# A minibinder on the helical face of a DUF4442 protein

The surface covered by this 67-residue minibinder belonged to a bacterial DUF4442 domain-containing protein. It was a largely helical patch, with exposed leucines, a threonine and a tryptophan bordered by arginines and lysines. Every structure and outcome described here came from computation, and none from experiment.

Target sequence: MISRAVKTNRLVRLFGLTKVPMIWYCRPRVIEHNDEKIEIRMPLKRRTKNHLGSMYFGVLAVGADITGGFLAMNPIQESGRNIALIFKDFKADFLKRPEGDVHFICKDGLAIKELVNQVAHSTERHNYTLSIEAIVPSISSDVVARFELTLSLKDKT

Starting binder sequence: MPVSKKELKKLIKKNEKKFKKKFKGSEAMELFRRISRIFLDYLEEDGDIDEEEVNEVFEGAKELASN

Predicted structure:
């Protein structure tokens, strides 16, 4: 039996390779994934650095995007419905320079489950604003960036 | 260690055997063929891929096809 984090990591890599080459280029790794939480590590490499040696803010946006999106994947699949997902908006606060591998954490899994339950068999679009925190655990537990992404779901079944 | 084109073709064939053993549908094999083409094109464009990465993607495809 393989862990959910390993299964999700394989799907993130497959999705990047086949659908969104920019995600593949960043080579993210899923560290933890359960019903409540997902944690994704974005490596600090030459390909992900800005001109100052910190992680490029566009890569931080990719990290936030996939963290929110893949936390929603299991509830949507488990619903058995054809639910369309978009992010309605994206807000970022950059607090400290990310000078190592960045871990993106979203703890809104149960709220997303509830959102999917409300959307399933509904004719209306439902929204929920996710909170995502970025840390560099090799340096400290301090939050280096915060993101708010509004998840917008509609049952198209 | 990045794989050569020759090594990639061997990995594709090895994963093909695993895929056929588990899956019958033409849709599952179509996904397998698409991944294989993308890997070969990526390597032709001087992209670096190692064996672990190749296997991770094909395992993801098996997970997707199983559900």
């Amino acid at each position: 039996m393989i862990s959910r984090a390993v299964k999700t990591n394989r799907l993130v890599r497959l999705f990047g390779l086949t659908k969104v080459p920019m995600i593949w280029y960043c080579r993210p790794r899923v560290i933890e994934h359960n019903d409540e939480k997902i944690e994704i590590r974005m490596p600090l490499k030459r390909r992900t650095k800005n001109h100052l040696g910190s992680m490029y803010f566009g890569v931080l946006a990719v990290g936030a995007d996939i963290t929110g999106g893949f936390l929603a994947m299991n509830p949507i699949q488990e619903s058995g419905r054809n639910i369309a997902l978009i992010f309605k908006d994206f807000k970022a606060d950059f607090l400290k320079r990310p000078e190592g591998d960045v871990h993106f954490i979203c703890k809104d899994g149960l709220a997303i489950k509830e959102l999917v339950n409300q959307v399933a068999h509904s004719t209306e679009r439902h929204n929920y604003t996710l909170s995502i925190e970025a840390i560099v655990p090799s340096i400290s537990s301090d939050v280096v960036a915060r993101f708010e992404l509004t998840l917008s779901l509609k049952d198209k079944t | 260690m990045p794989v050569s084109k020759k090594e990639l073709k061997k990995l594709i064939k090895k994963n093909e055997k695993k895929f056929k053993k588990k899956f019958k549908g033409s849709e599952a094999m179509e996904l397998f063929r698409r991944i294989s083409r993308i890997f070969l094109d990526y390597l032709e464009e001087d992209g670096d891929i190692d064996e672990e990465e190749v296997n991770e993607v094909f395992e993801g495809a098996k997970e997707l096809a199983s559900n």

The binder lay against the patch with its second and third helices. From helix 2, I35, I38 and F39 together covered target L14, L17 and T18, while Y42 rested on target W24. Helix 3 supplied V57 to the same nonpolar surface and turned its glutamates toward the target's arginines. Each mutant was made from the current lead, at first the starting design. Residues belong to the binder unless marked as the target's.

## The charged rim and the connecting loop

The prediction for E52->Q/E56->Y was a large setback. On helix 3, E56 had formed salt bridges with target R13 and R29, whereas E52 had only grazed target R29. The mutant could not be placed reliably on the target. Loss of the charge at 56 was the likelier cause, although the two mutations were not separated.

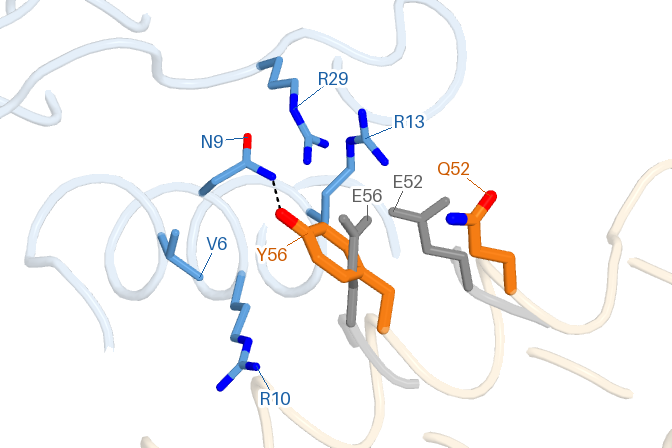
E56->Y and E52->Q near target R10, R13 and R29, with old side chains in gray, new ones in orange and target residues in blue. In every panel, a dashed line is a polar contact in that particular model; the text counts only contacts that most of the models share.

I49->M/E63->D made predicted binding stronger, and this mutant became the current lead. In the loop between helices 2 and 3, I49 had made no lasting contact, while methionine just reached target W24 and R27. On helix 3, E63 had lain against target K7 and paired with target R10, which the shorter aspartate merely brushed. These contacts did not readily explain the gain.

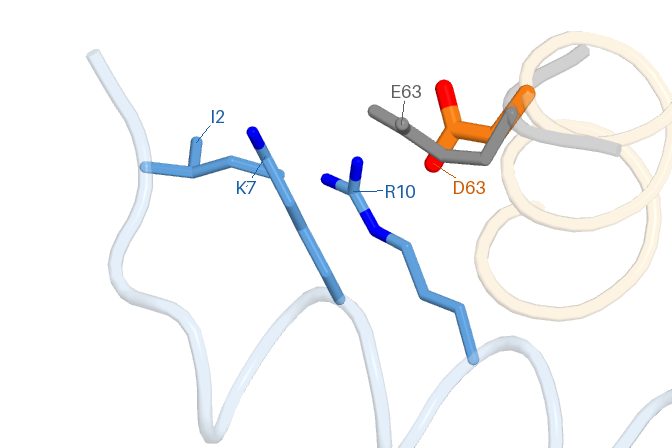
E63->D beside target I2, K7 and R10.

What D46->E did to modelled binding was weaken it greatly. At the end of helix 2, D46 had lacked a steady partner. Glutamate lightly touched target Y25, and nearby D48 gained a salt bridge with target R27. Nothing in these changes accounted for so large a loss.

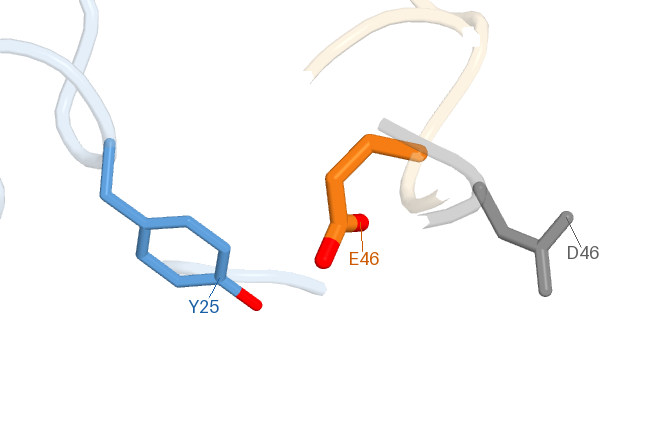
D46->E beside target Y25.

The M49->I/G60->A mutant was dropped, as it was predicted to bind far worse. Loop residue M49 had skimmed target W24 and R27, and G60 on helix 3 had lain close to target R10, L11 and L14. No dependable pose remained. Since the starting design had accommodated isoleucine at 49, suspicion fell on alanine, whose methyl group may have crowded the target helix.

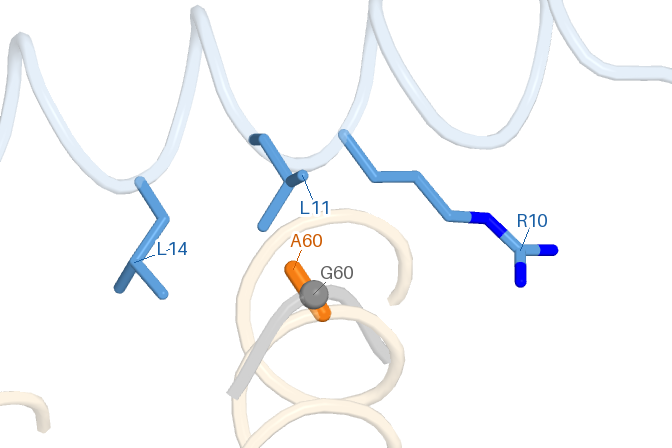
G60->A facing target R10, L11 and L14.

In summary, E56->Y/V57->M was a large computed setback. Tyrosine removed the charge that had paired with target R13 and R29, and methionine replaced a compact valine seated among target R13, L14, L17 and W24. The mutant had no convincing placement, which could have reflected lost charge, added length or both.

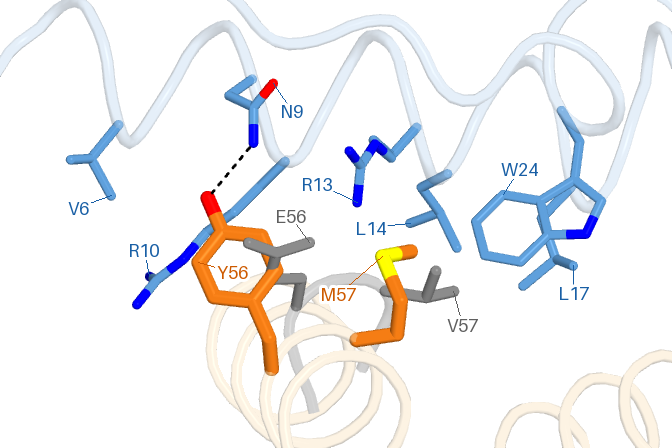
V57->M and E56->Y among target R10, R13, L14, L17 and W24.

R34->Q/E56->G made predicted binding weaker. On helix 2, R34 had packed against target T18 and hydrogen-bonded to its backbone, despite the like charge of target K19 nearby. Glutamine kept only a faint contact with that threonine. Glycine gave up the salt bridges to target R13 and R29, and a new bridge from E52 to target R29 apparently did not make up for the combined losses.

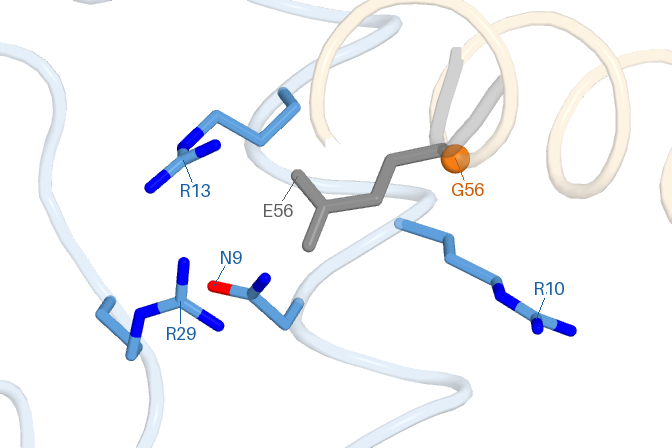
E56->G near target N9, R10, R13 and R29.

The effect of F39->Y/E56->K/L64->F on modelled binding was to weaken it severely. F39 had covered target L17 and W24, and L64, late in helix 3, had just reached target L14. With no reliable pose, the new contacts were unknown. Lysine at 56 would have faced target R13 and R29, making repulsion plausible, though the larger side chains at 39 and 64 may have contributed.

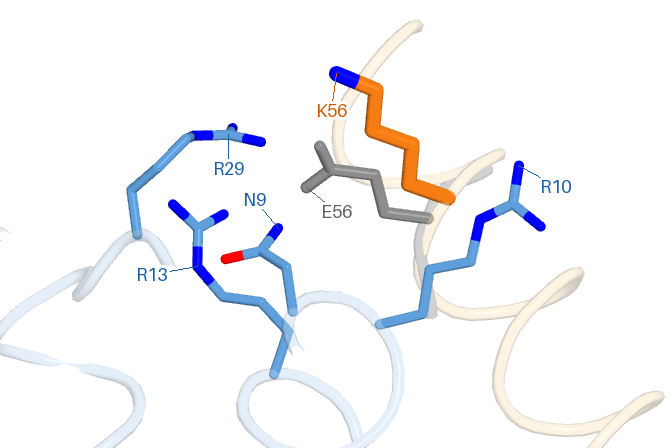
E56->K laid onto the earlier design's pose, near target N9, R10, R13 and R29.

The E53->Y/E59->D/L64->R mutant was discarded, with far worse predicted binding. Along helix 3, E53 had bridged to target R13 and R27, E59 had leaned on target R10, and L64 had bordered target L14. No trustworthy arrangement emerged. Removing an acid and adding an arginine may both have been unfavorable against so basic a surface.

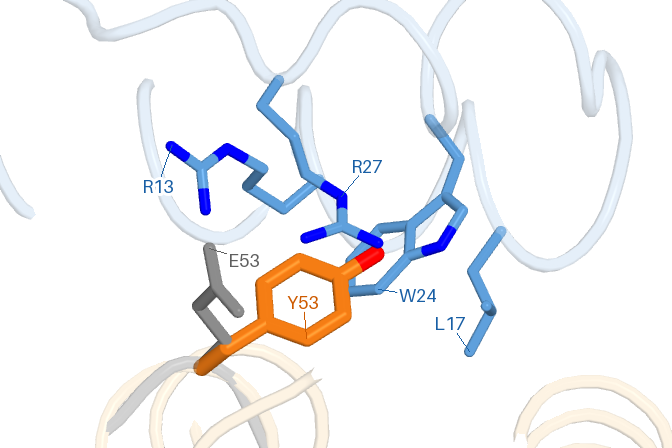
E53->Y laid onto the earlier design's pose, near target R13, L17, W24 and R27.

## The leucine patch

For I38->L, the prediction was an improvement, and the mutation joined the current lead. Both side chains packed from helix 2 against target L17 and T18. Elsewhere, D48 gained a salt bridge with target R47, while V57 lost its contact with target L17. Leucine matches isoleucine in size but branches farther from the backbone, so it may have let the helix settle more favorably.

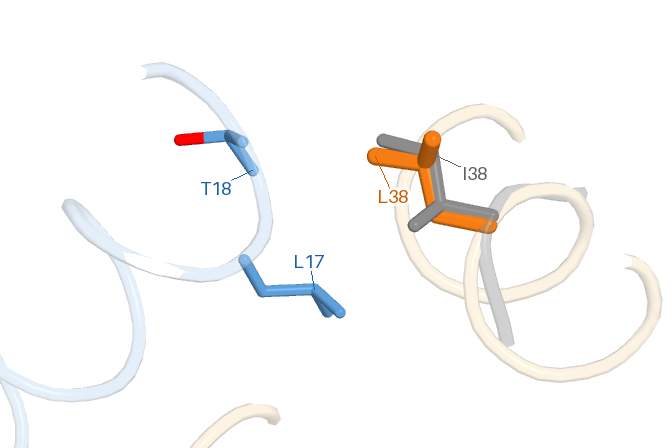
I38->L against target L17 and T18.

F39->L/A61->L made computed binding much weaker. Leucine at 39 kept the phenylalanine's contact with target L17 but not with target W24. On helix 3, leucine at 61 only grazed target L14, as alanine had, and V57 shifted from target R13 and L14 to target L17. Bulk at 61 may have disturbed the seating of the helices without adding useful packing.

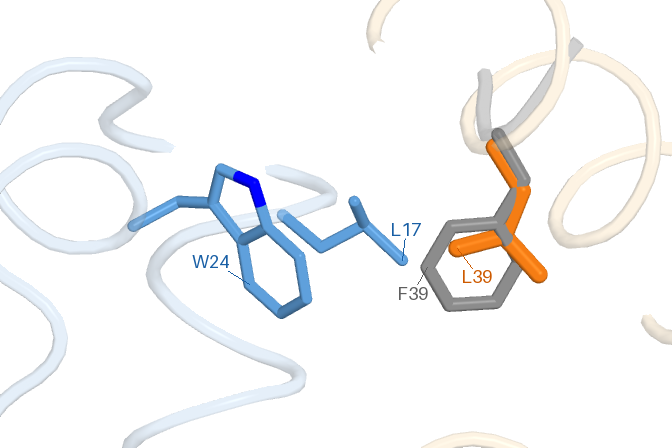
F39->L beside target L17 and W24.

What V57->N/E59->Y/A61->W did to predicted binding was weaken it sharply. V57 had nestled against target R13, L14 and W24, E59 had paired with target R10, and A61 had sat at the edge of target L14. The mutant found no credible pose. A polar amide in a greasy site, a lost charge and a bulky ring were all possible causes.

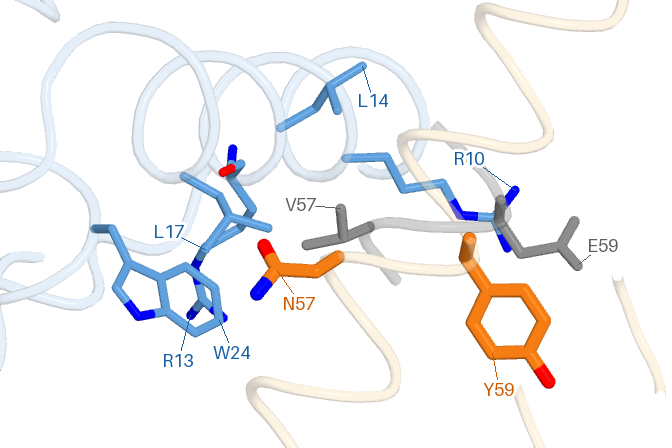
V57->N and E59->Y laid onto the earlier design's pose, near target R10, R13, L14, L17 and W24.

The F39->L/Y42->K mutant showed no clear predicted gain or loss and was not carried forward. Leucine again reached target L17 but not target W24. Lysine preserved the tyrosine's packing on target W24 but lost its hydrogen bond to target R27, which now paired with D46, perhaps in compensation. The tolerance of L39 here pointed to A61->L as the likelier source of harm in their earlier pairing.

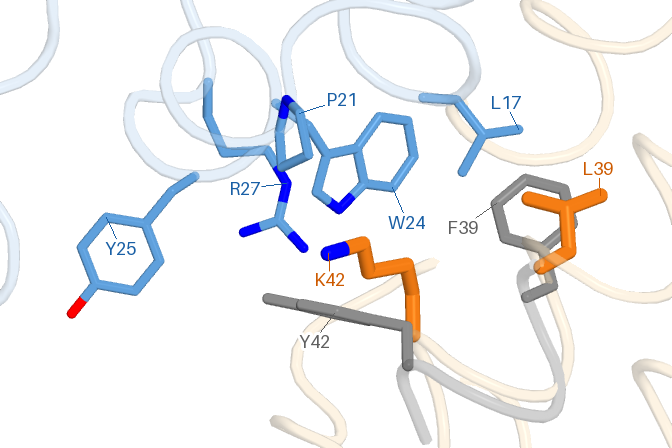
Y42->K and F39->L near target L17, P21, W24, Y25 and R27.

In summary, I35->V was a neutral change in the predictions, and the current lead kept isoleucine. The smaller valine on helix 2 exchanged packing on target L14 for glancing contacts with target L14, L17 and T18. Meanwhile L64 closed onto target L14, possibly offsetting the loss.

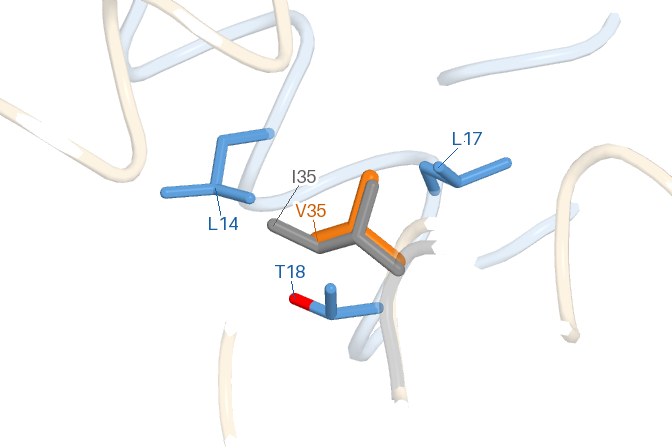
I35->V beside target L14, L17 and T18.

## The tryptophan and its neighboring arginines

F39->L/Y42->R/E53->M made modelled binding stronger, and all three mutations entered the current lead. L39 covered target L17 and W24, and R42 stayed on that tryptophan without the tyrosine's hydrogen bond. M53 gave up the glutamate's salt bridge but packed against target W24 and R27, while D46 formed bridges to target R27 and R47. The combination may have enclosed the indole ring better while still supplying the target's arginines with an acid.

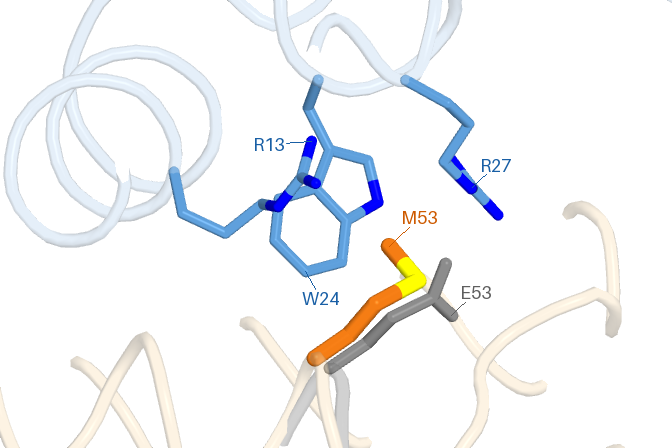
E53->M among target R13, W24 and R27.

The effect of R34->T/M53->T/E56->D was to weaken predicted binding. T34 lost the hydrogen bond to the backbone of target T18, and T53 retained target W24 but not target R27. D56 still paired with target R13 but no longer reached target N9 or R29. All three side chains were shorter, suggesting that reach mattered as well as charge.

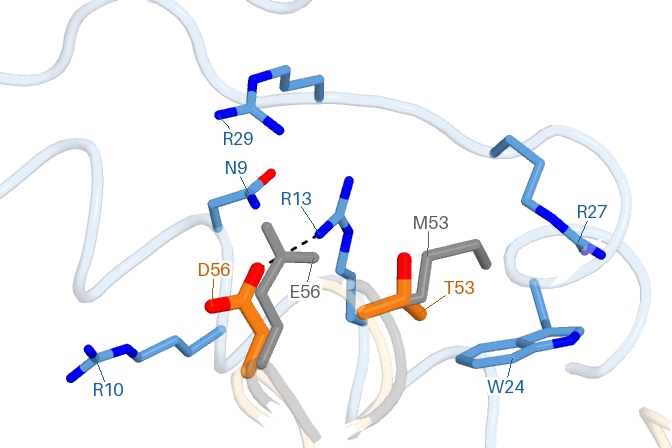
E56->D and M53->T near target N9, R13, W24, R27 and R29.

The D46->E/M49->I mutant was predicted to bind better and was kept as the current lead. E46 gave up the aspartate's bridge to target R27, held the one to target R47 and packed against target Y25. Isoleucine rested on target W24, as methionine had. V57 moved off that tryptophan and onto target L14, and L64 gained packing on target L11 and L14. D46->E alone had earlier been very unfavorable, so its effect probably depended on I49 or on the mutations adopted in between.

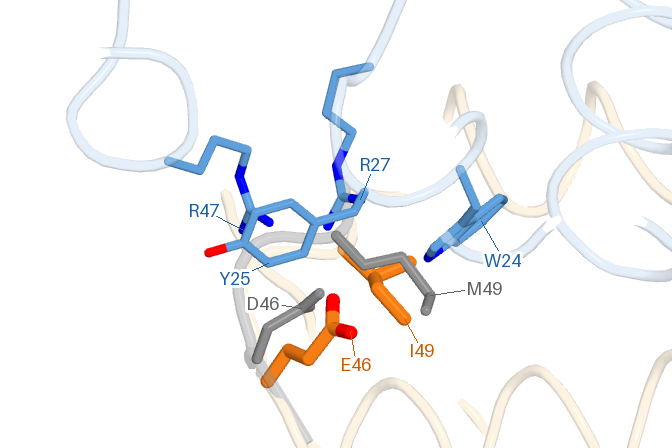
D46->E and M49->I near target W24, Y25, R27 and R47.

The prediction for M53->F/E59->D/A61->Q was a large setback. M53 had fitted against target W24 and R27, E59 against target R10, and A61 marginally against target L14. The mutant could not be positioned with confidence. A rigid ring may have suited 53 less well than a flexible chain, but the shorter acid and the enlargement at 61 were also suspects.

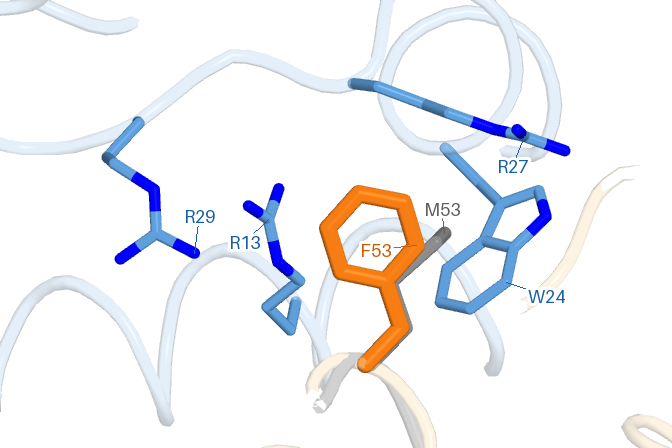
M53->F among target R13, W24, R27 and R29.

## The flanks of the nonpolar surface

I35->W/A61->W made computed binding far weaker. W35 kept the contact with target L14 and added target T18, while W61, like alanine, hardly met target L14. However, R34 lost its hydrogen bond to target T18, and E46 lost its bridge to target R47. The large rings may have displaced the binder enough to break these polar links.

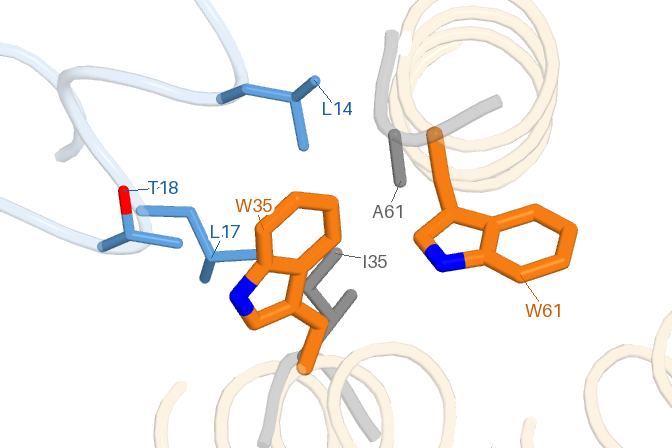
I35->W and A61->W beside target L14, L17 and T18.

What R42->E/A61->L/D63->M did to predicted binding was weaken it. Glutamate still lay on target W24, and M63 replaced a faint contact with packing on target K7, R10 and L11. L61 remained marginal to target L14, from which V57 withdrew. Bulk at 61, or the loss of a cation beside the indole, may have outweighed the added contacts.

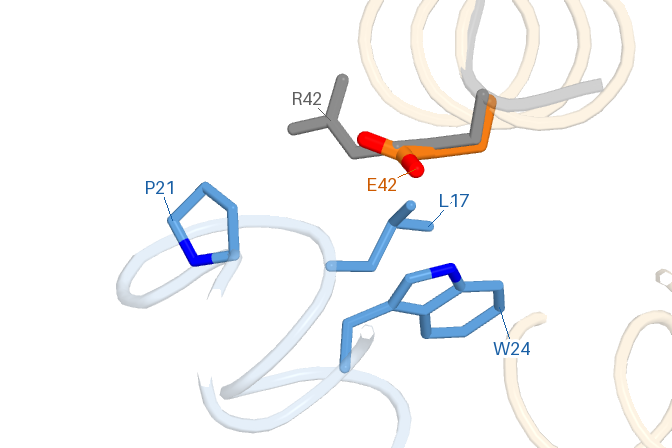
R42->E near target L17, P21 and W24.

## The whole interface

The best design overall was the lead established by D46->E/M49->I. It had a confidently modelled interface and was predicted to bind far better than the start. Its net mutations were I38->L/F39->L/Y42->R/D46->E/E53->M/E63->D, position 49 having returned to isoleucine.

Final binder sequence: MPVSKKELKKLIKKNEKKFKKKFKGSEAMELFRRISRLLLDRLEEEGDIDEEMVNEVFEGAKDLASN

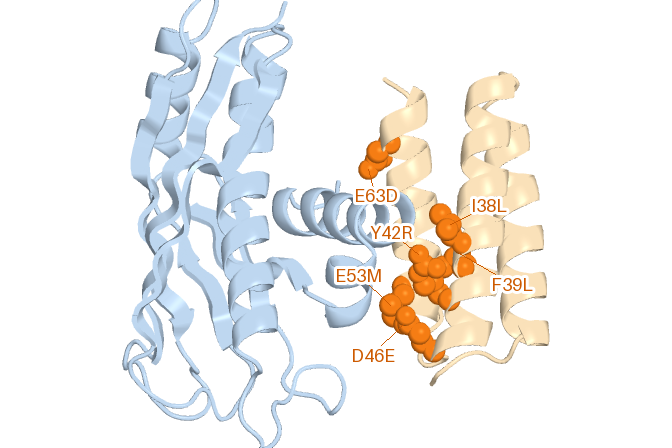
The final complex, with the target in pale blue, the binder in pale orange and side chains that differ from the start as orange spheres.

The predictions favored medium-sized aliphatic side chains over the target's leucine patch, with I35, L38, L39, V57 and L64 together covering target L11, L14, L17 and T18. Leucine at 38 was the only gain traced to a single mutation. Around target W24, they favored the combination of L39, R42, I49 and a flexible M53.

At the rim, they favored acids within reach of the target's arginines: E56 for target R13 and R29, supported by E52, and E46 and D48 for target R47. Long side chains also let E59 rest on target R10 and R34 reach the backbone of target T18.

The changes to avoid were replacing E56 and enlarging A61, which accompanied a predicted loss every time, although neither was tested alone. On thinner evidence, the predictions also favored keeping glycine at 60, valine at 57, glutamate at 59 and arginine at 34, and leaving aromatic rings out of positions 35 and 53.